Nanobody design notes: a cyclodeaminase/cyclohydrolase domain-containing protein from Bacteria

The chemical problem here is a surface that is greasy and charged at once. The target patch is built mostly from two helical stretches. One presents L5, P6, R9, I12, E13, N16 and D17; the other presents Y71, D72, D73 and L74, and runs into a loop with V75, V76 and W78. A binder has to cover the oily residues, L74 and W78 above all, without leaving the acids beside them unanswered. Structures and outcomes alike are computed, not measured: they rest on a model's own judgement of each interface, and whether any of these designs really binds is unknown.

Target sequence: MVNVLPMARKIIETANDLATTGRTGASTGEVIAAAFVLDRMDFIPDGYSVVEAWDRIDDLQEIVRKIRSEYDDLVVPW

Starting nanobody: DVQLQASGGGSVQAGGSLRLSCVASQNIGSFYFMGWYRQVPGSQRERVALIYGDKTIYAGSVEGRFTISRDNAKNSIYLQMNNLKPEDSAVYYCRAISYGTYWGQGTQVTVSS

A model of the two together, with the target as the first chain:
């Protein structure tokens, strides 16, 4: 069984790294998910429109929604 | 089933210090995000400090005065609160997050001027 919070953990870490340093070693999908968590479309990699980026992370969309609804207090800025 | 026990609250004068402890009934290594929150009556619970991996985040109102720390060997997290102010008075709650979210019972902190 896939543990939802471990998947969310990586996205939250990526979001906080991006927001604080502008850098991350995370995958393209994780970076896109983090951009949506932050509502910071400037973090979406070049070559993706917003719609394309959202569709690209099909498998992470639910995690993004869950982070924004339940774990927003773990994401900077505070 | 996870139980968190917060302790270390009390009454101090402004400028004083307190150290809060939160002990988990399970190995805290399974909780990647842990933190402290506080609440005054009639207000929403607010974020104080978060620890995850080697990183910490603080509310702006406590940054530089409060330090969160983690000791996996003792299954505990701590909040060192220095230079306390009357506006720090609240019930303080610890939180652990992994598969679900778990809250400790609160510990009262009262800072008198």
């Amino acid at each position: 069984m896939v543990n939802v919070l471990p998947m969310a953990r990586k996205i939250i870490e990526t979001a906080n790294d991006l927001a604080t340093t502008g850098r991350t070693g995370a995958s393209t999908g994780e970076v896109i998910a983090a951009a949506f968590v932050l509502d910071r479309m400037d973090f979406i990699p070049d070559g993706y429109s917003v719609v394309e980026a959202w569709d690209r992370i099909d498998d992470l969309q639910e995690i993004v929604r869950k982070i924004r609804s339940e774990y927003d207090d773990l994401v900077v800025p505070w | 089933d996870v139980q968190l026990q917060a302790s270390g609250g009390g009454s101090v004068q402004a400028g004083g210090s307190l150290r809060l402890s939160c002990v988990a009934s399970q190995n805290i290594g399974s909780f990647y995000f842990m933190g402290w929150y506080r609440q005054v009556p009639g207000s929403q619970r607010e974020r104080v400090a978060l620890i995850y991996g080697d990183k910490t985040i603080y509310a702006g109102s406590v940054e530089g005065r409060f330090t969160i720390s983690r000791d996996n060997a003792k299954n505990s997290i701590y909040l060192q609160m220095n230079n306390l102010k009357p506006e720090d008075s609240a019930v303080y709650y610890c939180r652990a997050i992994s598969y679900g979210t778990y809250w400790g019972q609160g510990t009262q902190v009262t800072v008198s001027s």

Residues are numbered sequentially along each chain, not by an antibody scheme. In the starting model, the nanobody's F33 (CDR1) and L50 (CDR2) covered the target's L74, with L50 also reaching W78. The binder's R95 (CDR3) paired with the target's D73, and its K55 (CDR2) with D17. The framework helped too: Y37 hydrogen-bonded to D73, and R47 lay against D73 and W78. Each trial below was compared with the reference, meaning the best design up to that point.

Trial 1. The substitution was Y32G, in CDR1 of the nanobody. Y32 lay against the target's R9 and E13 and hydrogen-bonded to E13. Removing that whole side chain is predicted to be harmless, with the design level with the reference, which stayed as it was. G32 kept only a slight contact with R9, while the binder's R47 gained a hydrogen bond to the backbone of D73. That new bond may have offset the loss.

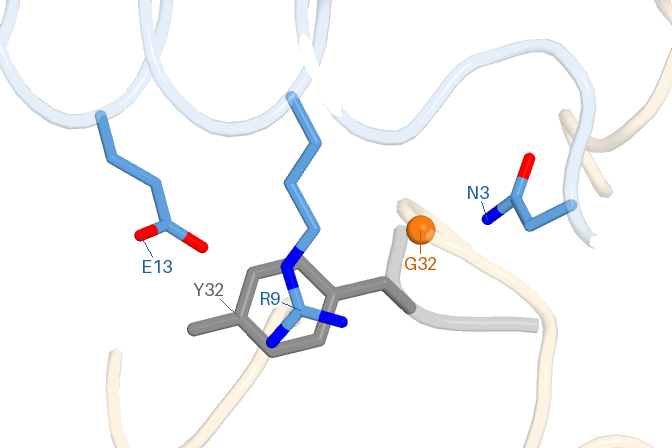
Y32G beside target residues N3, R9 and E13, with the old side chain in gray, the new one in orange and the target in blue. The close-ups each come from a single predicted structure, whose polar contacts are dashed; some don't hold up in repeat predictions, and the text doesn't count them.

Trial 2. The substitution was Y52A, in CDR2. Y52 rested on the target's E13 and hydrogen-bonded to N16. The change is predicted to be harmful, and the reference was kept. The model did not settle on a trustworthy placement for this variant, so its contacts cannot be read. A likely reason is that alanine has neither the ring to cover E13 nor the hydroxyl to bond with N16.

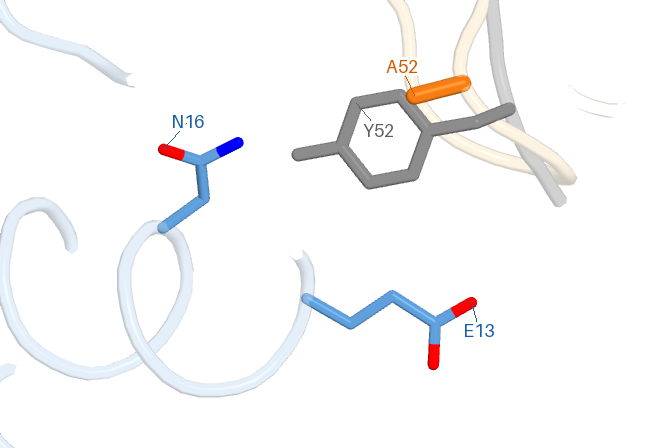
Y52A beside target residues E13 and N16.

Trial 3. Three CDR2 substitutions were made together: L50M, G53S and I57V. L50 covered the target's L74 and W78, I57 covered V76 and W78, and G53 had no steady contact. The set is predicted to be helpful, and all three became part of the reference. M50 and V57 kept the same partners as before, and S53 brushed R9 and E13. Elsewhere, the binder's Y32 moved off E13, losing its hydrogen bond there, and onto L5. These contacts do not explain the gain, nor show which substitution earned it.

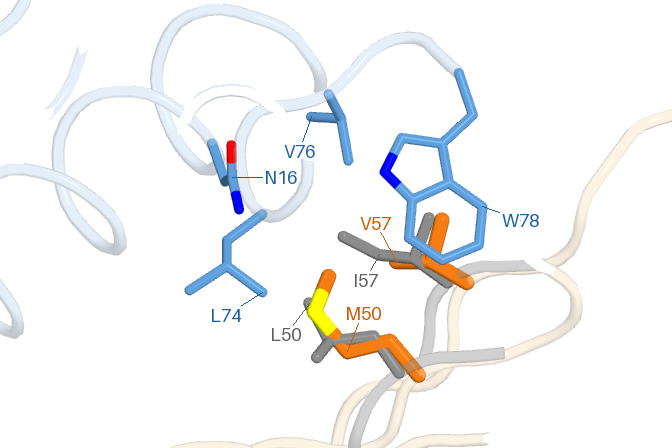
L50M and I57V beside target residues N16, L74, V76 and W78.

Trial 4. Two of those positions were changed back, M50L and V57I, with S53 left in place. In the reference, M50 lay on the target's L74 and W78, and V57 on V76 and W78. The reversal is predicted to be harmful, so M50 and V57 stayed. L50 kept both partners, and I57 even added N16. The contact lists therefore give no reason, but the result suggests that M50, V57 or the two together contributed to the earlier gain.

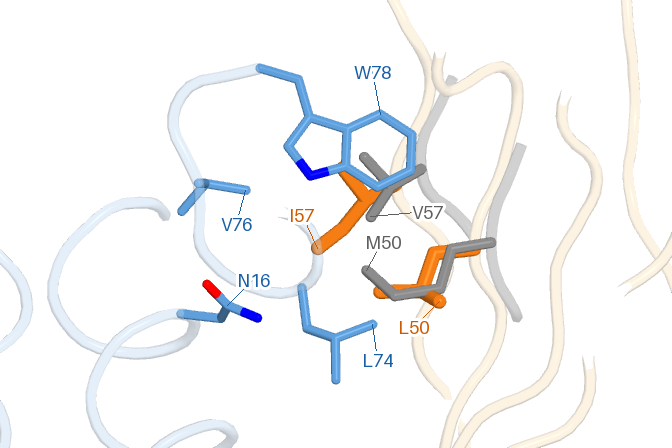
M50L and V57I beside target residues N16, L74, V76 and W78.

Trial 5. The substitutions were F33Y in CDR1 and Y99H in CDR3. F33 sat against the target's R9, I12 and L74; Y99 lay on L5 and P6. Together they are predicted to be harmful, and neither was adopted. Y33 held I12 and L74 but lost R9. H99 gave up its side-chain packing, though its backbone hydrogen-bonded to the backbone of N3, and the binder's S53 gained a hydrogen bond to E13. The lost packing may have outweighed these new bonds; the pair cannot be separated.

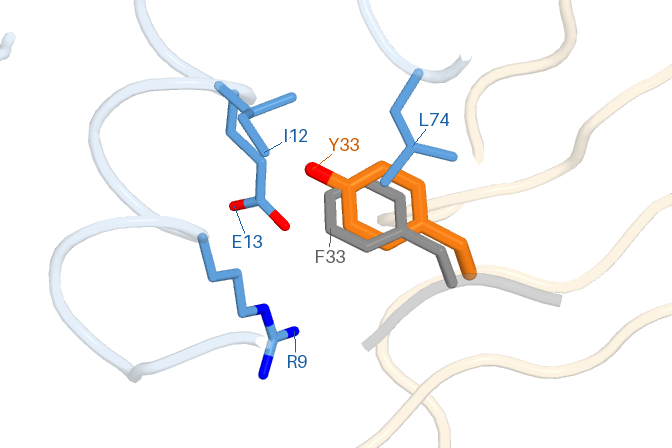
F33Y beside target residues R9, I12, E13 and L74.

Trial 6. Three CDR2 substitutions came together: M50W, Y52R and K55H. M50 covered the target's L74 and W78, Y52 packed against E13 and hydrogen-bonded to N16, and K55 formed a salt bridge with D17. The set is predicted to be very harmful, and the reference was unchanged. No reliable placement emerged, so there are no new contacts to interpret. The bulk of tryptophan is one possible cause, but this trial does not isolate it.

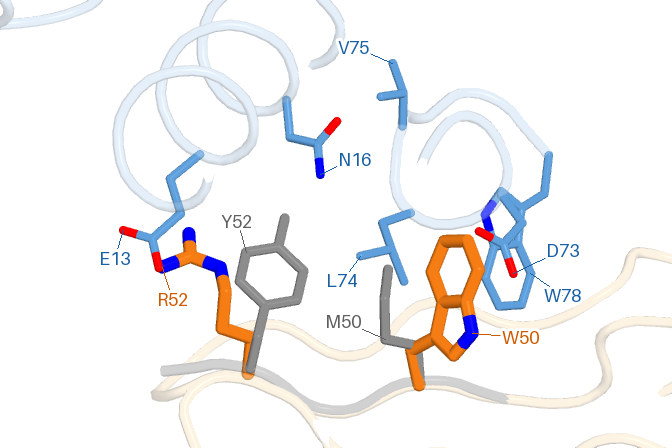
M50W and Y52R, with the variant laid onto the earlier design's pose, beside target residues E13, N16, D73, L74, V75 and W78.

Trial 7. The substitution was F33L, in CDR1. F33 touched the target's R9, I12 and L74. Although leucine is also greasy, this single change is predicted to be very harmful, and F33 remained in the reference. The model again failed to find a dependable position for the binder. The likely reason is that leucine lacks the flat aromatic ring that spanned R9, I12 and L74.

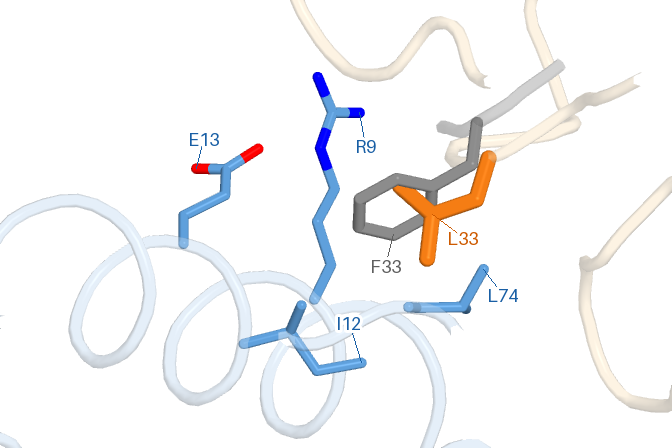
F33L beside target residues R9, I12, E13 and L74.

Trial 8. The substitutions were K55H in CDR2 and R95K in CDR3. K55 formed a salt bridge with the target's D17, and R95 formed one with D73. The pair is predicted to be helpful, and both were carried forward. H55 made only slight contact with D17, while K95 preserved the salt bridge to D73. Positive charge at position 95 was thus maintained, but the contacts do not explain why the pair improved on the reference or which member mattered.

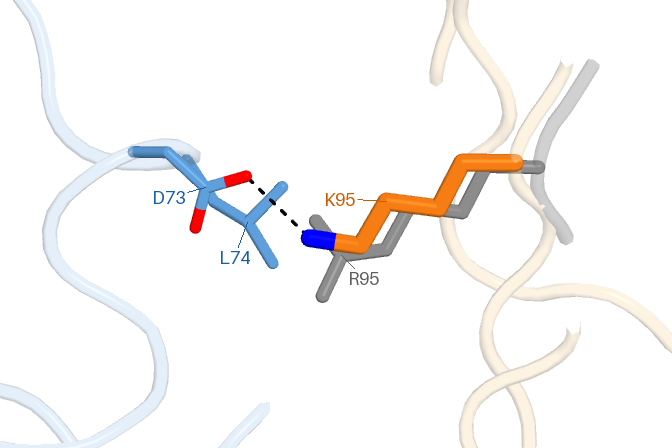
R95K beside target residues D73 and L74.

Trial 9. The substitution was Y99D, in CDR3. Y99 lay on the target's L5 and P6. Replacing it with a small acid is predicted to be neutral, neither helpful nor harmful, and Y99 was retained. D99 only grazed L5. The inference is that the packing of Y99 at this edge adds little to the predicted binding.

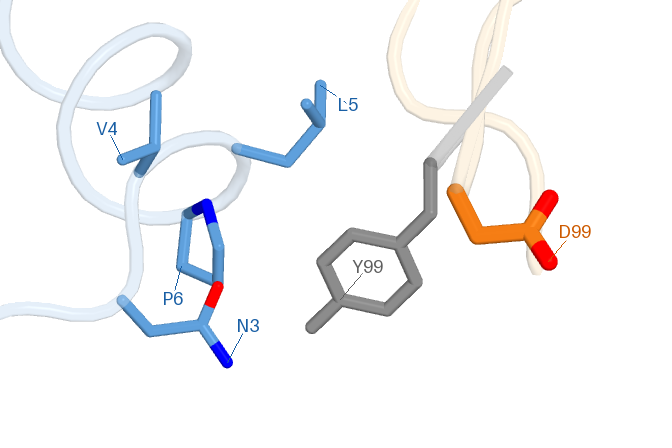
Y99D beside target residues N3, V4, L5 and P6.

Trial 10. Three substitutions, M50L, V57I and K95R, returned these positions to their original residues. M50 covered the target's L74 and W78, V57 covered V76 and W78, and K95 paired with D73. The combination is predicted to be very harmful, and none of it was taken up. L50 kept its partners, I57 added N16, and R95 retained the salt bridge. R47 also gained a hydrogen bond to the backbone of D73. On contacts alone the drop is unexplained, though it again favors the reference residues as a group.

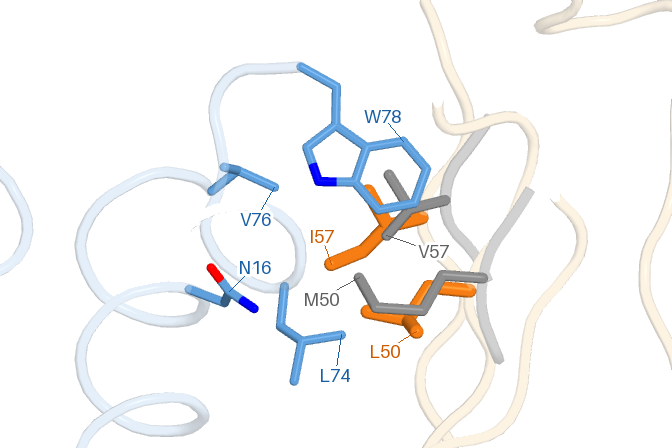
M50L and V57I beside target residues N16, L74, V76 and W78.

Trial 11. The substitution was I97V, in CDR3. I97 rested on the target's Y71 and L74. Trimming it slightly is predicted to be helpful, and V97 joined the reference. V97 kept L74 but no longer packed against Y71. As no contact was gained, the reason is uncertain; perhaps the smaller greasy side chain fits more comfortably over L74.

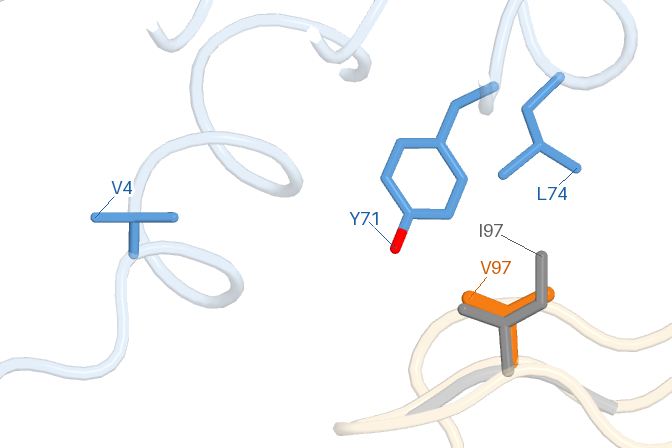
I97V beside target residues V4, Y71 and L74.

Trial 12. The substitutions were Y32F and F33I in CDR1 and Y58D in CDR2. Y32 lay on the target's L5 and R9, F33 on R9, I12 and L74, and Y58 only grazed W78. The set is predicted to be very harmful, and the reference held. The whole binder shifted: F32 now met R9, I12 and E13, I33 kept only L74, and D58 still grazed W78. The binder's Y52 lost both E13 and its bond to N16. Loss of the aromatic ring at position 33 may have contributed, but the changes are not separable.

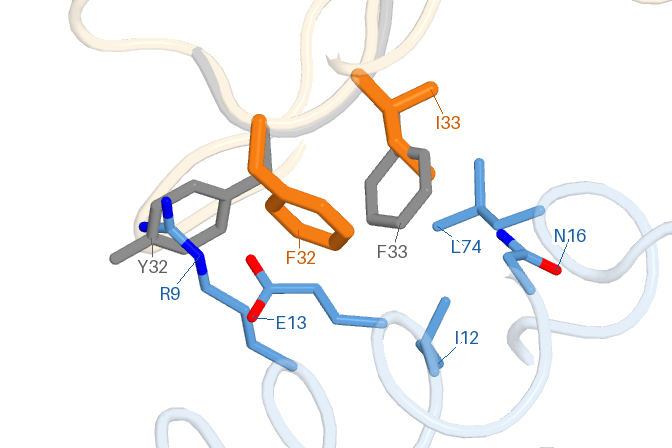
Y32F and F33I, with the old binder laid onto the new pose, beside target residues R9, I12, E13, N16 and L74.

Trial 13. The substitutions were Y32F in CDR1, Y58R in CDR2 and Y99V in CDR3. Y32 packed on the target's L5 and R9, Y58 skimmed W78, and Y99 lay on N3 and P6. As a group they are predicted to be harmful, and all three were dropped. F32 and R58 kept their old partners, whereas V99 made only light contact with V2 and L5. The smaller V99 lost packing, but Y99 had looked dispensable in trial 9, so the cause stays open.

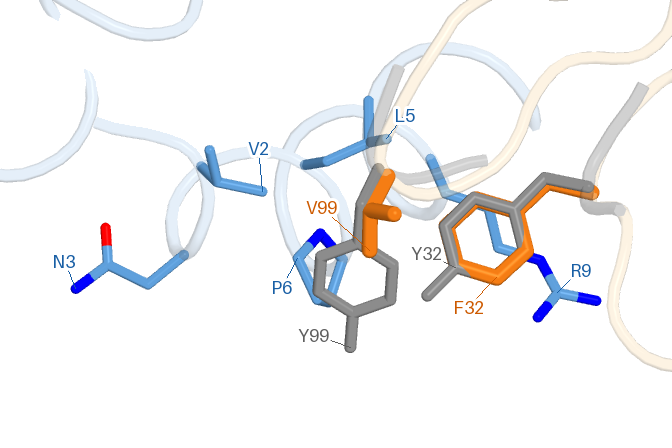
Y32F and Y99V beside target residues V2, N3, L5, P6 and R9.

Trial 14. The substitutions were Y32N in CDR1, Y58L in CDR2 and S98R in CDR3. Y32 packed on the target's L5 and R9; Y58 and S98 made only slight contact, with W78 and L5 respectively. Together they are predicted to be very harmful, leaving the reference in place. The model offered no placement worth trusting. One possibility is that the large, charged R98 was poorly suited to a spot beside L5, but no single substitution can be blamed.

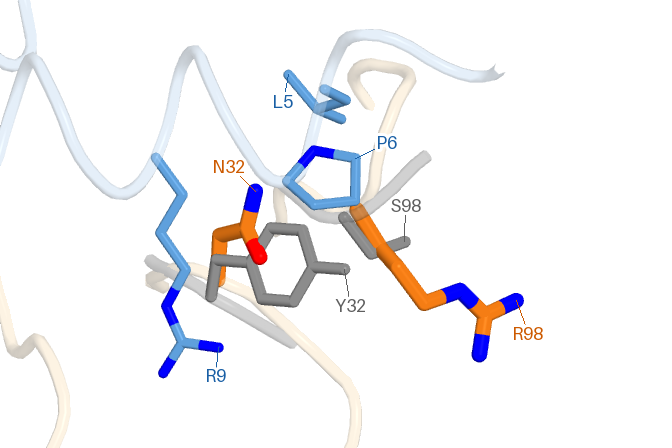
Y32N and S98R, with the variant laid onto the earlier design's pose, beside target residues L5, P6 and R9.

Trial 15. The substitutions were I28V and Y32D in CDR1, with M50L in CDR2. I28 had no steady contact, Y32 lay on the target's L5 and R9, and M50 covered L74 and W78. This set is predicted to be very harmful, and the reference was not altered. D32 formed a salt bridge with R9 but left L5, L50 kept both partners, and the binder's Y99 came away from P6. The new salt bridge evidently did not rescue the design, and the contacts do not fully account for so large a fall.

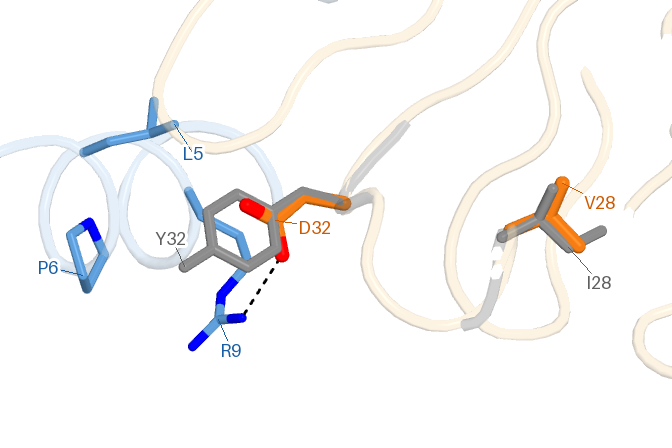
I28V and Y32D beside target residues L5, P6 and R9.

Trial 16. The substitution was M50W, in CDR2, on its own. M50 covered the target's L74 and W78. It is predicted to be very harmful, and M50 stayed. No dependable placement was found, so the new contacts are unknown. Since nothing else changed, tryptophan itself is implicated here; its large, rigid ring system probably does not fit where the slimmer methionine did.

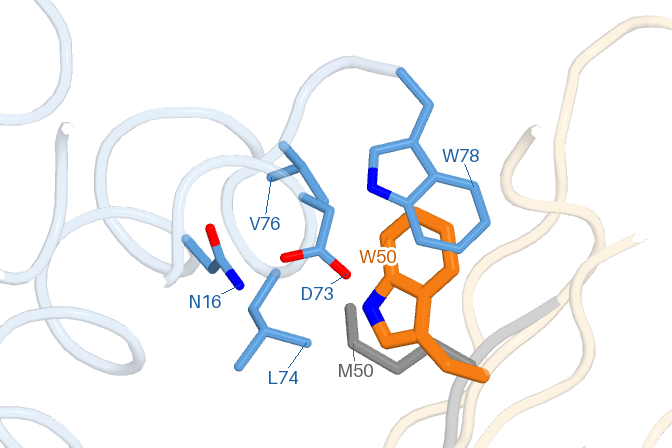
M50W, with the variant laid onto the earlier design's pose, beside target residues N16, D73, L74, V76 and W78.

Trial 17. The substitution was S98G, in CDR3. S98 made only slight contact with the target's L5. The change is predicted to make no real difference, and S98 was kept. G98 grazed L5 just as lightly. With so little side chain involved in either case, a flat result is what one would expect.

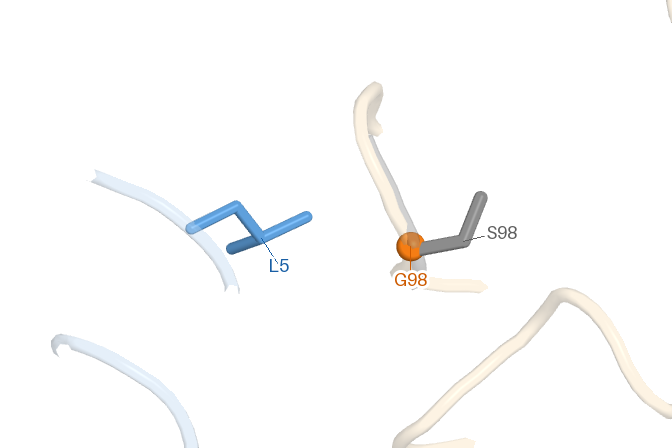
S98G beside target residue L5.

Trial 18. The substitutions were Y32Q and F33Y in CDR1 and V97Q in CDR3. Y32 lay on the target's L5 and R9, F33 on R9, I12 and L74, and V97 on L74. The set is predicted to be very harmful, and the reference stood. The binder moved: Q32 met L74, Y33 packed on L74, V76 and P77 and hydrogen-bonded to the backbone of D73, and Q97 turned to D73. Contacts made by the binder's Y37 and Y52 were lost. Polar Q97 may have been a poor replacement for a greasy residue over L74, though the three changes are entangled.

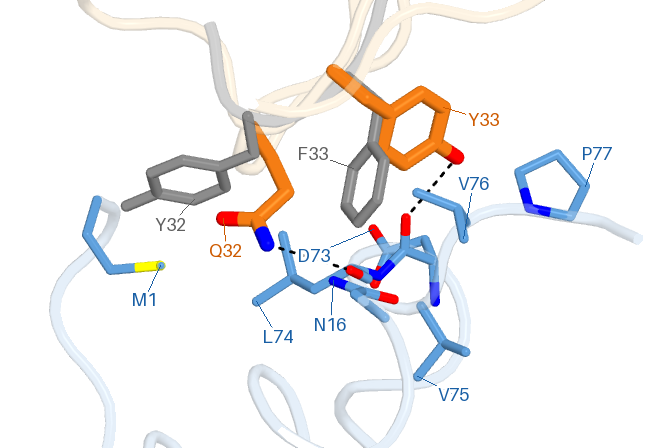
Y32Q and F33Y, with the old binder laid onto the new pose, beside target residues M1, N16, D73, L74, V75, V76 and P77.

The best design overall was therefore the reference set in trial 11. It carries L50M, G53S, K55H, I57V, R95K and I97V, and is predicted to be far better than the starting nanobody, with moderate confidence in its interface.

Final nanobody: DVQLQASGGGSVQAGGSLRLSCVASQNIGSFYFMGWYRQVPGSQRERVAMIYSDHTVYAGSVEGRFTISRDNAKNSIYLQMNNLKPEDSAVYYCKAVSYGTYWGQGTQVTVSS

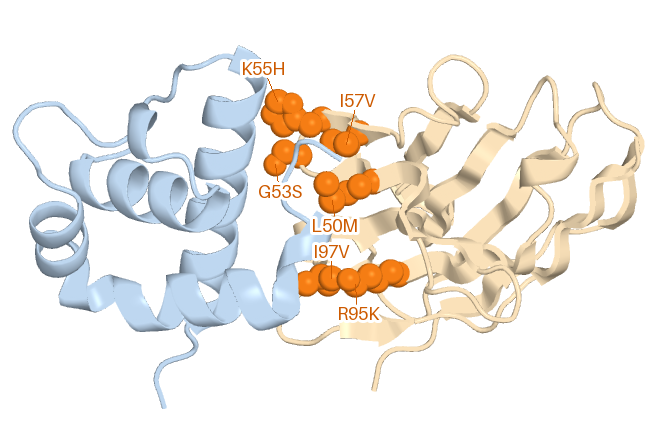
The whole final complex, with the target in pale blue, the binder in pale orange and the side chains that differ from the start as orange spheres.

What this target wants from a binder, so far as the predictions favor anything, is a snug greasy core with polar and charged contacts around it. Position 33 should stay phenylalanine, facing R9, I12 and L74: leucine alone was very harmful, and the sets containing tyrosine or isoleucine also failed. Position 50 needs a slim, greasy side chain over L74 and W78. Methionine is favored together with valine at 57, though their shares are unresolved, and tryptophan at 50 should be avoided. Position 97 favors valine over isoleucine against L74.

Around that core, position 52 should remain tyrosine to serve E13 and N16. Position 95 should carry a positive charge for D73. Lysine was favored over arginine only in company with other substitutions, so that preference is tentative, as is histidine at 55. S53 hydrogen-bonds to E13 in the final model, but its own value was never isolated. The framework's Y37 and R47 also meet D73 and were never varied, so keeping them is the cautious choice.

The edge near L5 is more forgiving. Glycine at 98 and aspartate at 99 were each harmless alone, as was glycine at 32 in the starting design. That tolerance should not be stretched: sets that changed position 32 later all failed, although always alongside other substitutions. A new contact was also no guarantee of a gain, as the salt bridge from D32 to R9 showed. The predictions favor protecting the core first and changing the edge one residue at a time.